The target is a cyclic nucleotide-binding domain-containing protein from a Hyphomicrobiaceae bacterium.

Target sequence: MIDAAEAQKVLEKAELFSGLSNDSIAAIAKLAKTKNYEEGDDVYKLGDAADAVFVVVSGRVRFSLGVGNRASTAQSIMEAGETFGWAALTGEAPRRVATASCLEDTTMLEISGSDLTGYFETDTASGYAVMRKLADRISRDLLSALTT

Starting nanobody, numbered sequentially along the chain: QVQLVESGGGSVQAGGSLRLSCAASGTTLSDLAAGWFRQAPGKEREGVAALHSGLGVTYYADSVKGRFTVSLDNAKNTVYLQMNSLKPEDTALYYCAAGLVQFLDGPTVVQYDYWGQGTQVTVSA

The predicted pose of the binder on its target:
Amino acid sequence: MIDAAEAQKVLEKAELFSGLSNDSIAAIAKLAKTKNYEEGDDVYKLGDAADAVFVVVSGRVRFSLGVGNRASTAQSIMEAGETFGWAALTGEAPRRVATASCLEDTTMLEISGSDLTGYFETDTASGYAVMRKLADRISRDLLSALTT
Amino acid sequence: QVQLVESGGGSVQAGGSLRLSCAASGTTLSDLAAGWFRQAPGKEREGVAALHSGLGVTYYADSVKGRFTVSLDNAKNTVYLQMNSLKPEDTALYYCAAGLVQFLDGPTVVQYDYWGQGTQVTVSA
């Protein structure tokens, strides 16, 4: 279990949130819940409602599709400081497009998508900054994936 | 049924140029990631250059940046690899591949389901 001050430190170092003001990060940290998983646990399954984003505090999370011939790769694994589950930030009943599973004992911050987008309606500069970083992250991941 | 057919391979001296072509049928390459992989004897297959026309992105392996250019001709449904300043290290069997971008709610991957048979490029010193 991590306290609010430790949650804020995690968010300060997380790629998507690190550029925000201390006040904004503190506000977002208050929306976060600590979740603990054991090796082999699913965080969510393909097709589940996408209602939260996650920041990995410690451990590793692998993404898989239900069908296909692709083995797990480094690109399909999220580690400490990385954020995933951003489908929850859309406004249209989004669904998970993959299963997220823990490869080891894992601790994460869980942030409700509706709580986060609701907060961004009051702090639009932070919302823009986070969404801009997300777009940049997706672009970099796509470029790497083209030849992997 | 999808087919990818490579052409343009051959032998060239170091410093020379070749242009590889990959014509696709049964799919529209502008909807997919499309690109080039290569495998030298005794080595693992590696990505060389790829693009996704619809998303407006292009990627090059560090070893070929500035020397190779990947491009897509939508009208001909053909992806090209222009290879300039060729080195003996570029000698390999070159494969065209295409597939869907998969956004996995965290990581992004390309599922390259379609592959050509390969075209040999040999660069002599």

Every structure and binding effect described here is a computed prediction, not a measurement.

Problem: A variant mutates the nanobody's Val101 and Val109, both in CDR3, to Ile. The valines touch target Leu142 and Gln75, respectively. What happens to binding?

Solution: The pair is predicted to weaken binding, so the starting sequence remains the working design. Ile101 still meets target Leu142, while Ile109 only grazes target Gln75, Ser76 and Ala145. The extra bulk seems to add no useful packing.

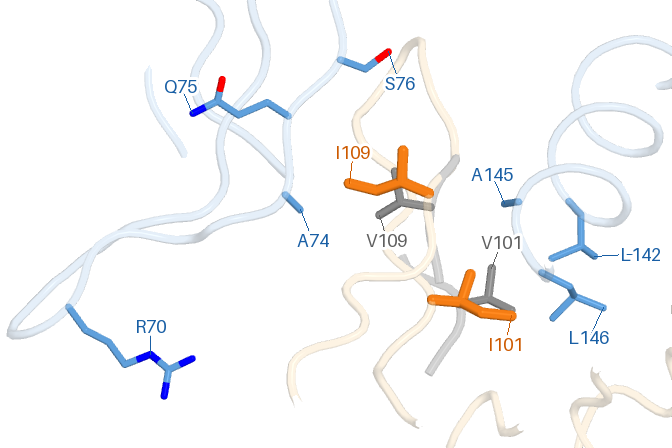
Val101 to Ile and Val109 to Ile near target Gln75, Ser76 and Leu142, with old side chains gray, new ones orange and target residues blue. Only one of the repeated predictions is pictured each time, with dashes for its possible hydrogen bonds; some don't hold up in repeat predictions, and the text doesn't count them.

Problem: His52 in CDR2 has no stable target contact, and Thr108 in CDR3 lies against target Asp141 and Leu142. What do His52 to Val and Thr108 to Ile do?

Solution: They are predicted to strengthen binding greatly, and both enter the working design. Val52 reaches target Leu146, and Ile108 adds target Ile138. The nanobody's Asp105 settles against target Trp86 and Ala87 but loses its hydrogen bond to target Tyr44. Nonpolar side chains probably suit this largely hydrophobic helix face, though neither mutation is tested alone.

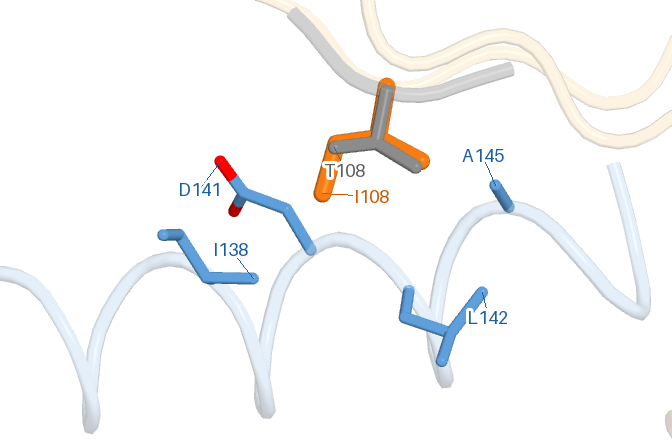
Thr108 to Ile beside target Ile138, Asp141 and Leu142.

Problem: In CDR3, Ile108 contacts target Ile138, Asp141 and Leu142, and Val110 contacts target Ala145 and Leu146. How do Ile108 to Tyr and Val110 to Met fare?

Solution: Predicted binding weakens sharply, and the variant is dropped. It has no reliable binding pose, perhaps because the longer side chains crowd the target helix.

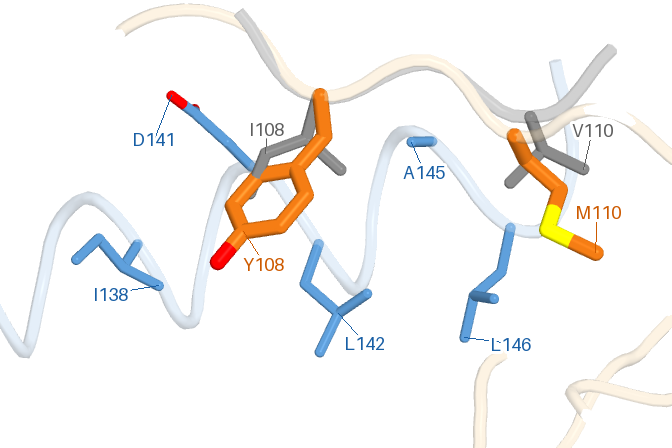
Ile108 to Tyr and Val110 to Met near target Ile138, Leu142 and Leu146.

Problem: Gly106 in CDR3 brushes target Met78, Phe84, Trp86 and Asp141. What follows from Gly106 to Phe together with Ile108 to Leu, beside target Ile138 and Leu142?

Solution: The pair is predicted to weaken binding greatly and is not kept. No convincing complex emerges. Glycine may occupy a space too narrow for a ring, although leucine's different branching could also matter.

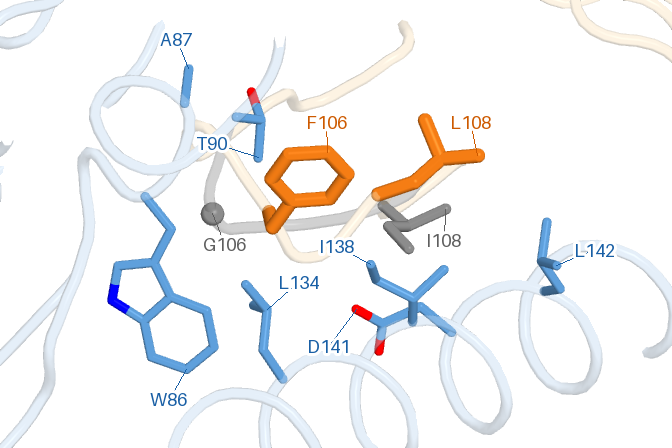
Gly106 to Phe and Ile108 to Leu near target Trp86, Ile138 and Asp141.

Problem: Tyr112 in CDR3 rests on target Leu146 and hydrogen-bonds to its backbone. What about Tyr112 to Val with Gly106 to Arg, where glycine skims target Met78 and Phe84?

Solution: Binding is predicted to weaken severely, so the working design stands. The pose is uncertain. Arginine may not fit, and valine has no hydroxyl to offer the target backbone.

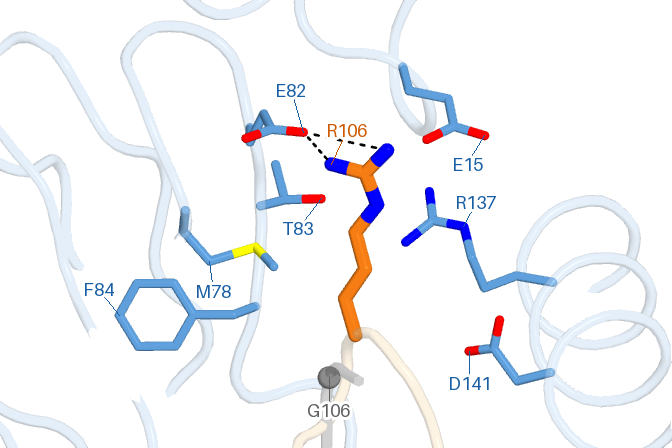
Gly106 to Arg near target Met78, Phe84 and Asp141.

Problem: In CDR3, Asp105 forms a salt bridge with target Arg96 and hydrogen bonds with the target backbone at Gly85, Trp86 and Ala87. Phe103 grazes target Val97, Ile138 and Leu142. What do Phe103 to Leu and Asp105 to Gln do?

Solution: They are predicted to weaken binding markedly, and neither is retained. The new contacts cannot be trusted. Glutamine is neutral and longer than aspartate, so it probably matches this polar site poorly.

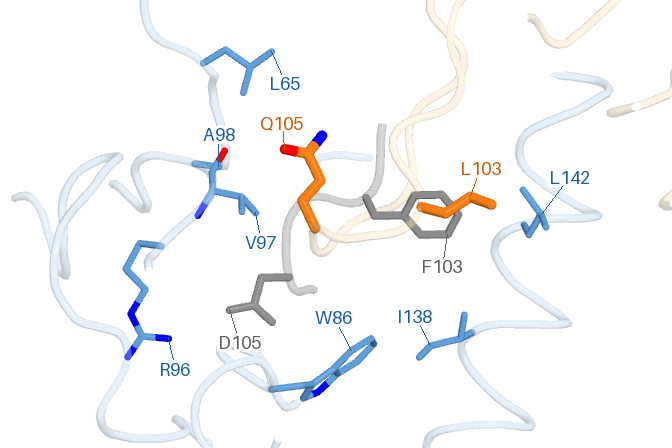
Asp105 to Gln and Phe103 to Leu, laid onto the earlier design's pose, near target Trp86, Arg96 and Ile138.

Problem: Val57 in CDR2 touches target Leu143, and Pro107 in CDR3 sits against target Phe63, Ser76 and Met78. What if both become Phe?

Solution: Predicted binding becomes much weaker, and the variant is set aside. The nanobody cannot be placed reliably. Losing proline's rigidity may reshape the loop, or either ring may be too large.

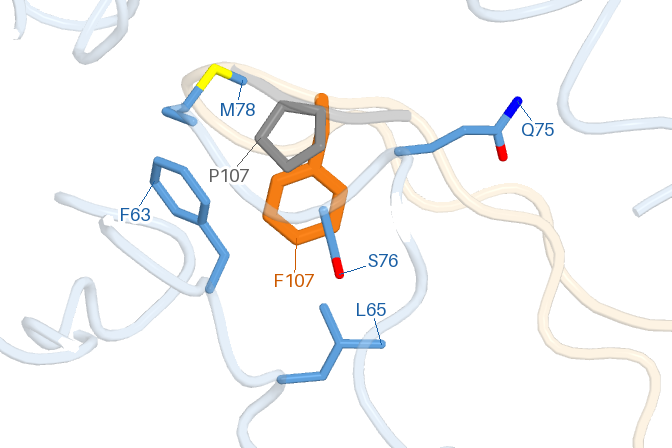
Pro107 to Phe beside target Phe63, Ser76 and Met78.

Problem: Tyr59 in CDR2 covers target Leu143, Leu146 and Thr147, while Val110 meets target Ala145 and Leu146. How do Tyr59 to Lys and Val110 to Gln fare?

Solution: The variant is predicted to weaken binding greatly and is discarded. Its pose is unresolved, but charged or polar groups are plausibly poor partners for the target's leucines.

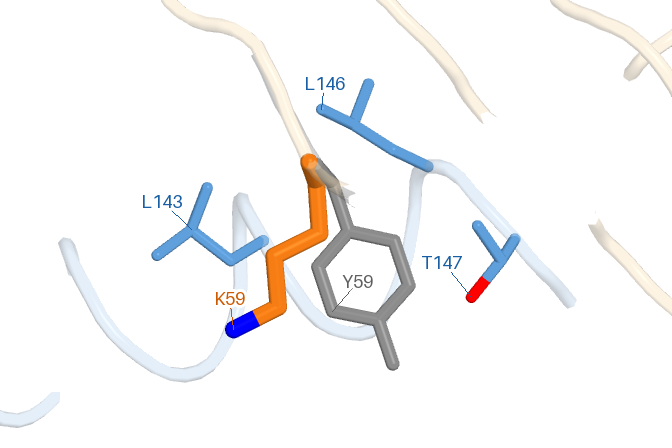
Tyr59 to Lys, laid onto the earlier design's pose, near target Leu143, Leu146 and Thr147.

Problem: Val57 touches target Leu143, and Asp105 pairs with target Arg96. What results from Val57 to Ala and Asp105 to Thr?

Solution: A large weakening of binding is predicted, leaving the working design unchanged. No dependable arrangement appears. Threonine, like glutamine, removes the negative charge, a possible shared cause, and alanine may also give up packing.

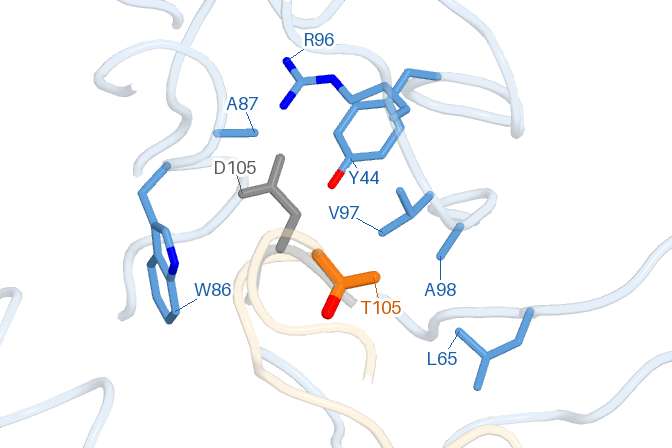
Asp105 to Thr near target Trp86, Ala87 and Arg96.

Problem: Asp105 holds the target backbone from Gly85 to Ala87, while Gly106 lightly touches target Phe84 and Trp86. What about Asp105 to Gly with Gly106 to Arg?

Solution: Predicted binding weakens steeply, and neither mutation is kept. The contacts are uncertain. Removing the carboxylate and adding a bulky cation next door probably suits neither the site's charge nor its shape.

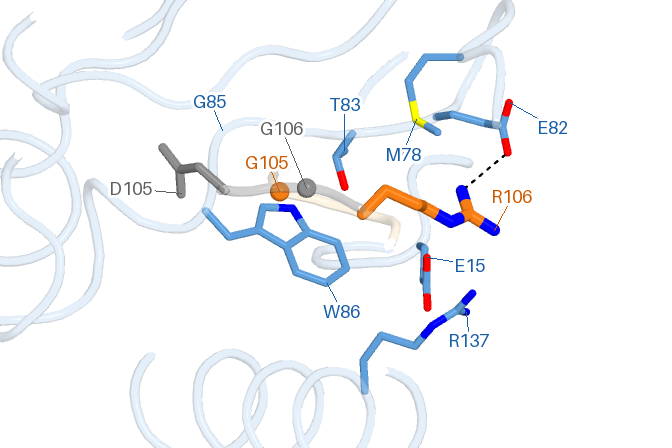
Asp105 to Gly and Gly106 to Arg near target Met78, Gly85 and Trp86.

Problem: Pro107 lies against target Phe63 and Met78, and Ile108 against target Ile138 and Leu142. What do Pro107 to Tyr and Ile108 to Phe do?

Solution: They are predicted to weaken binding severely and are dropped. No clear pose results, suggesting that adjacent aromatic rings exceed the room available to the loop.

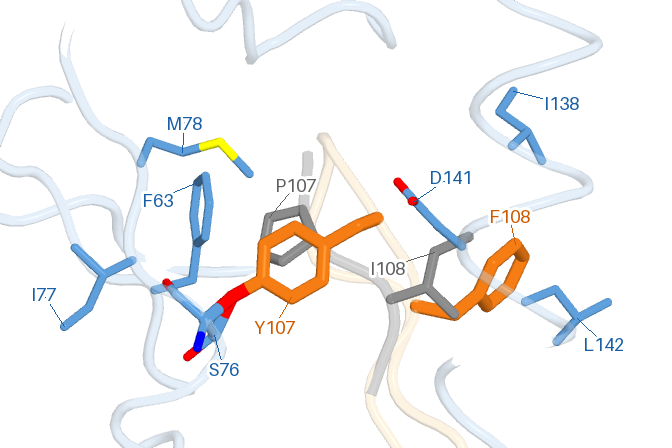
Pro107 to Tyr and Ile108 to Phe near target Phe63, Met78 and Ile138.

Problem: Ala50 in CDR2 touches target Leu146, and Pro107 meets target Phe63, Ser76 and Met78. How does a variant with Ala50 to Phe and Pro107 to Leu fare?

Solution: Its predicted binding is far weaker, so the working design stays. Its placement is unreliable. Leucine may fail to hold the loop's shape, or Phe50 may crowd the helix.

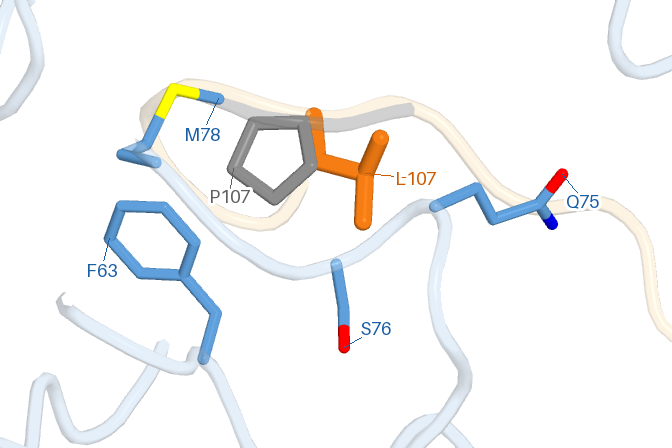
Pro107 to Leu beside target Phe63, Ser76 and Met78.

Problem: Asp113 in CDR3 forms a salt bridge with target Arg70, and Ile108 rests on target Ile138, Asp141 and Leu142. What follows from Ile108 to His and Asp113 to Leu?

Solution: The pair is predicted to weaken binding greatly and is not adopted. The complex is poorly defined. A polar ring on a hydrophobic patch and the loss of a charge pair could both contribute.

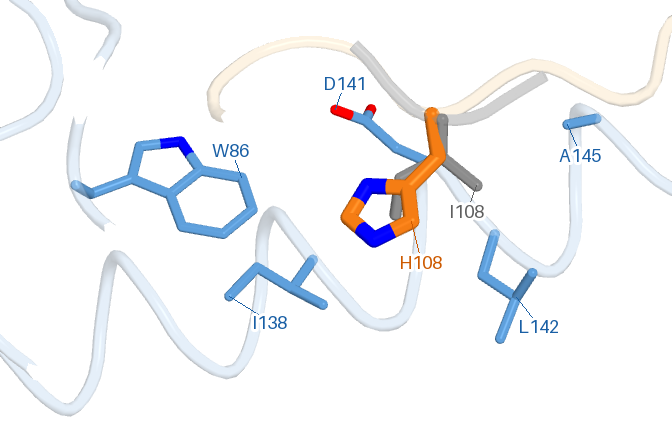
Ile108 to His beside target Ile138, Asp141 and Leu142.

Problem: Gln102 in CDR3 just reaches target Leu65. What happens with Gln102 to Lys plus Ile108 to Val, at the contact with target Ile138, Asp141 and Leu142?

Solution: Predicted binding is about the same, and the working design is retained. Lys102 lies against target Leu65. Val108 loses target Ile138, which the nanobody's Phe103 now contacts, so small gains and losses may cancel.

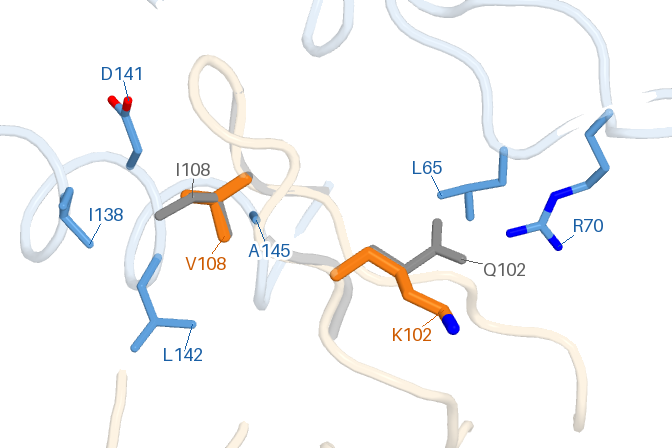
Ile108 to Val and Gln102 to Lys near target Leu65, Ile138 and Leu142.

Problem: In CDR3, Leu100 makes no lasting target contact, and Gln102 grazes target Leu65. What do Leu100 to Tyr and Gln102 to Trp do?

Solution: They leave predicted binding essentially unchanged and are not carried forward. Tyr100 finds no steady partner, while Trp102 rests on target Leu65. As with lysine, closer contact there seems to add little.

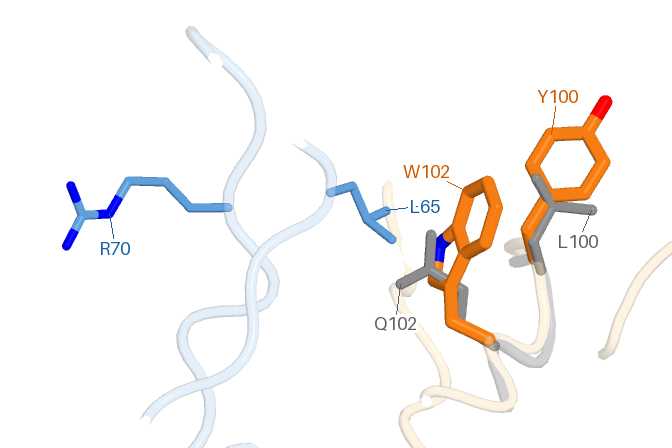
Gln102 to Trp and Leu100 to Tyr with target Leu65 and Arg70.

Problem: Gly54 in CDR2 has no stable target contact, and Val109 touches target Gln75 and Ser76. How do Gly54 to Ser and Val109 to Ile fare?

Solution: They are predicted to strengthen binding, and both join the working design. Ile109 contacts target Ala71 and Gln75, while Ser54 gains no steady contact. Reaching the target loop may help, but Ile109 also appeared in the first, unfavorable variant, so the accompanying residues probably matter.

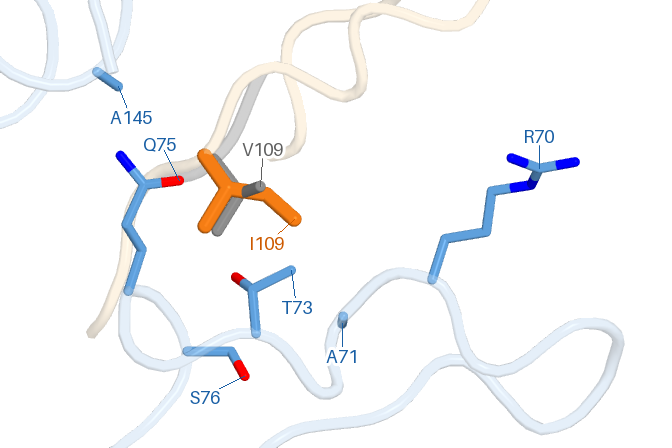
Val109 to Ile near target Ala71, Gln75 and Ser76.

Problem: Val101 now brushes target Leu142, and Tyr112 contacts target Leu146 and hydrogen-bonds to its backbone. What about Val101 to Ile with Tyr112 to Phe?

Solution: Binding is predicted to weaken greatly, and both are rejected. Ile101 meets target Leu142, and Phe112 touches target Leu146 and Thr148 without the hydrogen bond. The missing hydroxyl is a likely cause, though Ile101 is also suspect, since both variants carrying it fare worse.

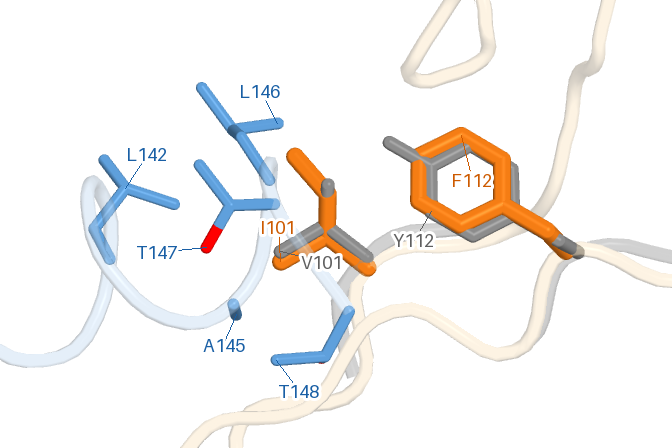
Tyr112 to Phe and Val101 to Ile near target Leu142, Leu146 and Thr148.

Problem: Gly106 skims target Met78, Thr83, Phe84 and Asp141, and Pro107 sits on target Phe63, Ser76 and Met78. What do Gly106 to Asn and Pro107 to Thr do?

Solution: They are predicted to weaken binding sharply and are not kept. Asn106 contacts target Phe63 and Met78 and makes a backbone hydrogen bond to target Arg137, while Thr107 only grazes the target. The pose shifts, separating the nanobody's Val57 from target Leu143 and its Leu104 from target Phe63 and Ala98. The glycine-proline pair probably sets the loop's shape.

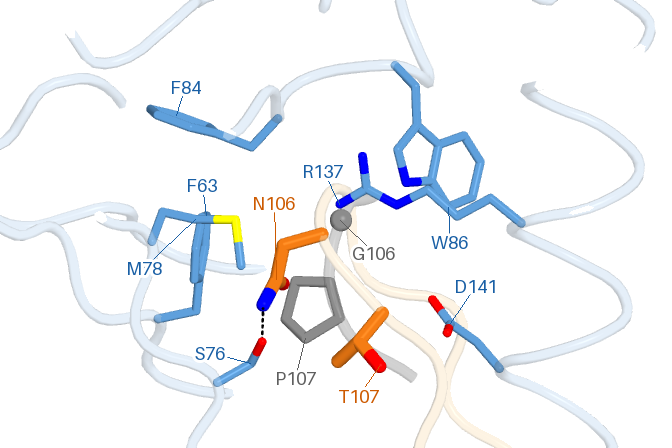
Gly106 to Asn and Pro107 to Thr near target Phe63, Met78 and Arg137.

The best design carries His52 to Val, Gly54 to Ser, Thr108 to Ile and Val109 to Ile. It has a confidently modelled interface and is predicted to bind far more strongly than the start.

Final sequence: QVQLVESGGGSVQAGGSLRLSCAASGTTLSDLAAGWFRQAPGKEREGVAALVSSLGVTYYADSVKGRFTVSLDNAKNTVYLQMNSLKPEDTALYYCAAGLVQFLDGPIIVQYDYWGQGTQVTVSA

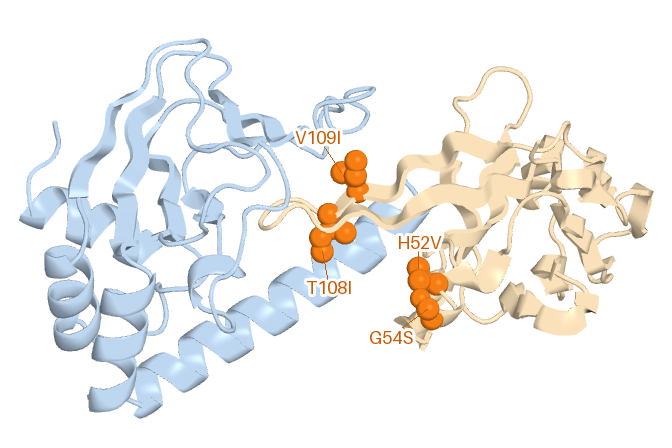
The whole final complex, with the target pale blue, the nanobody pale orange and side chains that differ from the start as orange spheres.

The predictions favor a binder whose CDR3 places Asp105 against target Arg96 and the target backbone from Gly85 to Ala87. Around it, they favor the compact Gly106 and Pro107 pair and a hydrophobic Leu104 on target Phe63, Leu65 and Ala98. Along the target helix from Ile138 to Thr147, they favor modest nonpolar side chains at binder positions 50, 52, 57, 108 and 110, alongside the rings of Tyr59 and framework Phe37. Tyr112 adds a hydrogen bond to the backbone of target Leu146, Asp113 pairs with target Arg70, and Ile109 reaches target Ala71.

Binder positions 100 and 102 appear tolerant. The predictions disfavor removing the charge at 105, replacing Gly106 or Pro107, putting a ring at 108, making the helix contacts polar and losing the Tyr112 hydroxyl. Because the mutations come in pairs, each of these single-position preferences is an inference.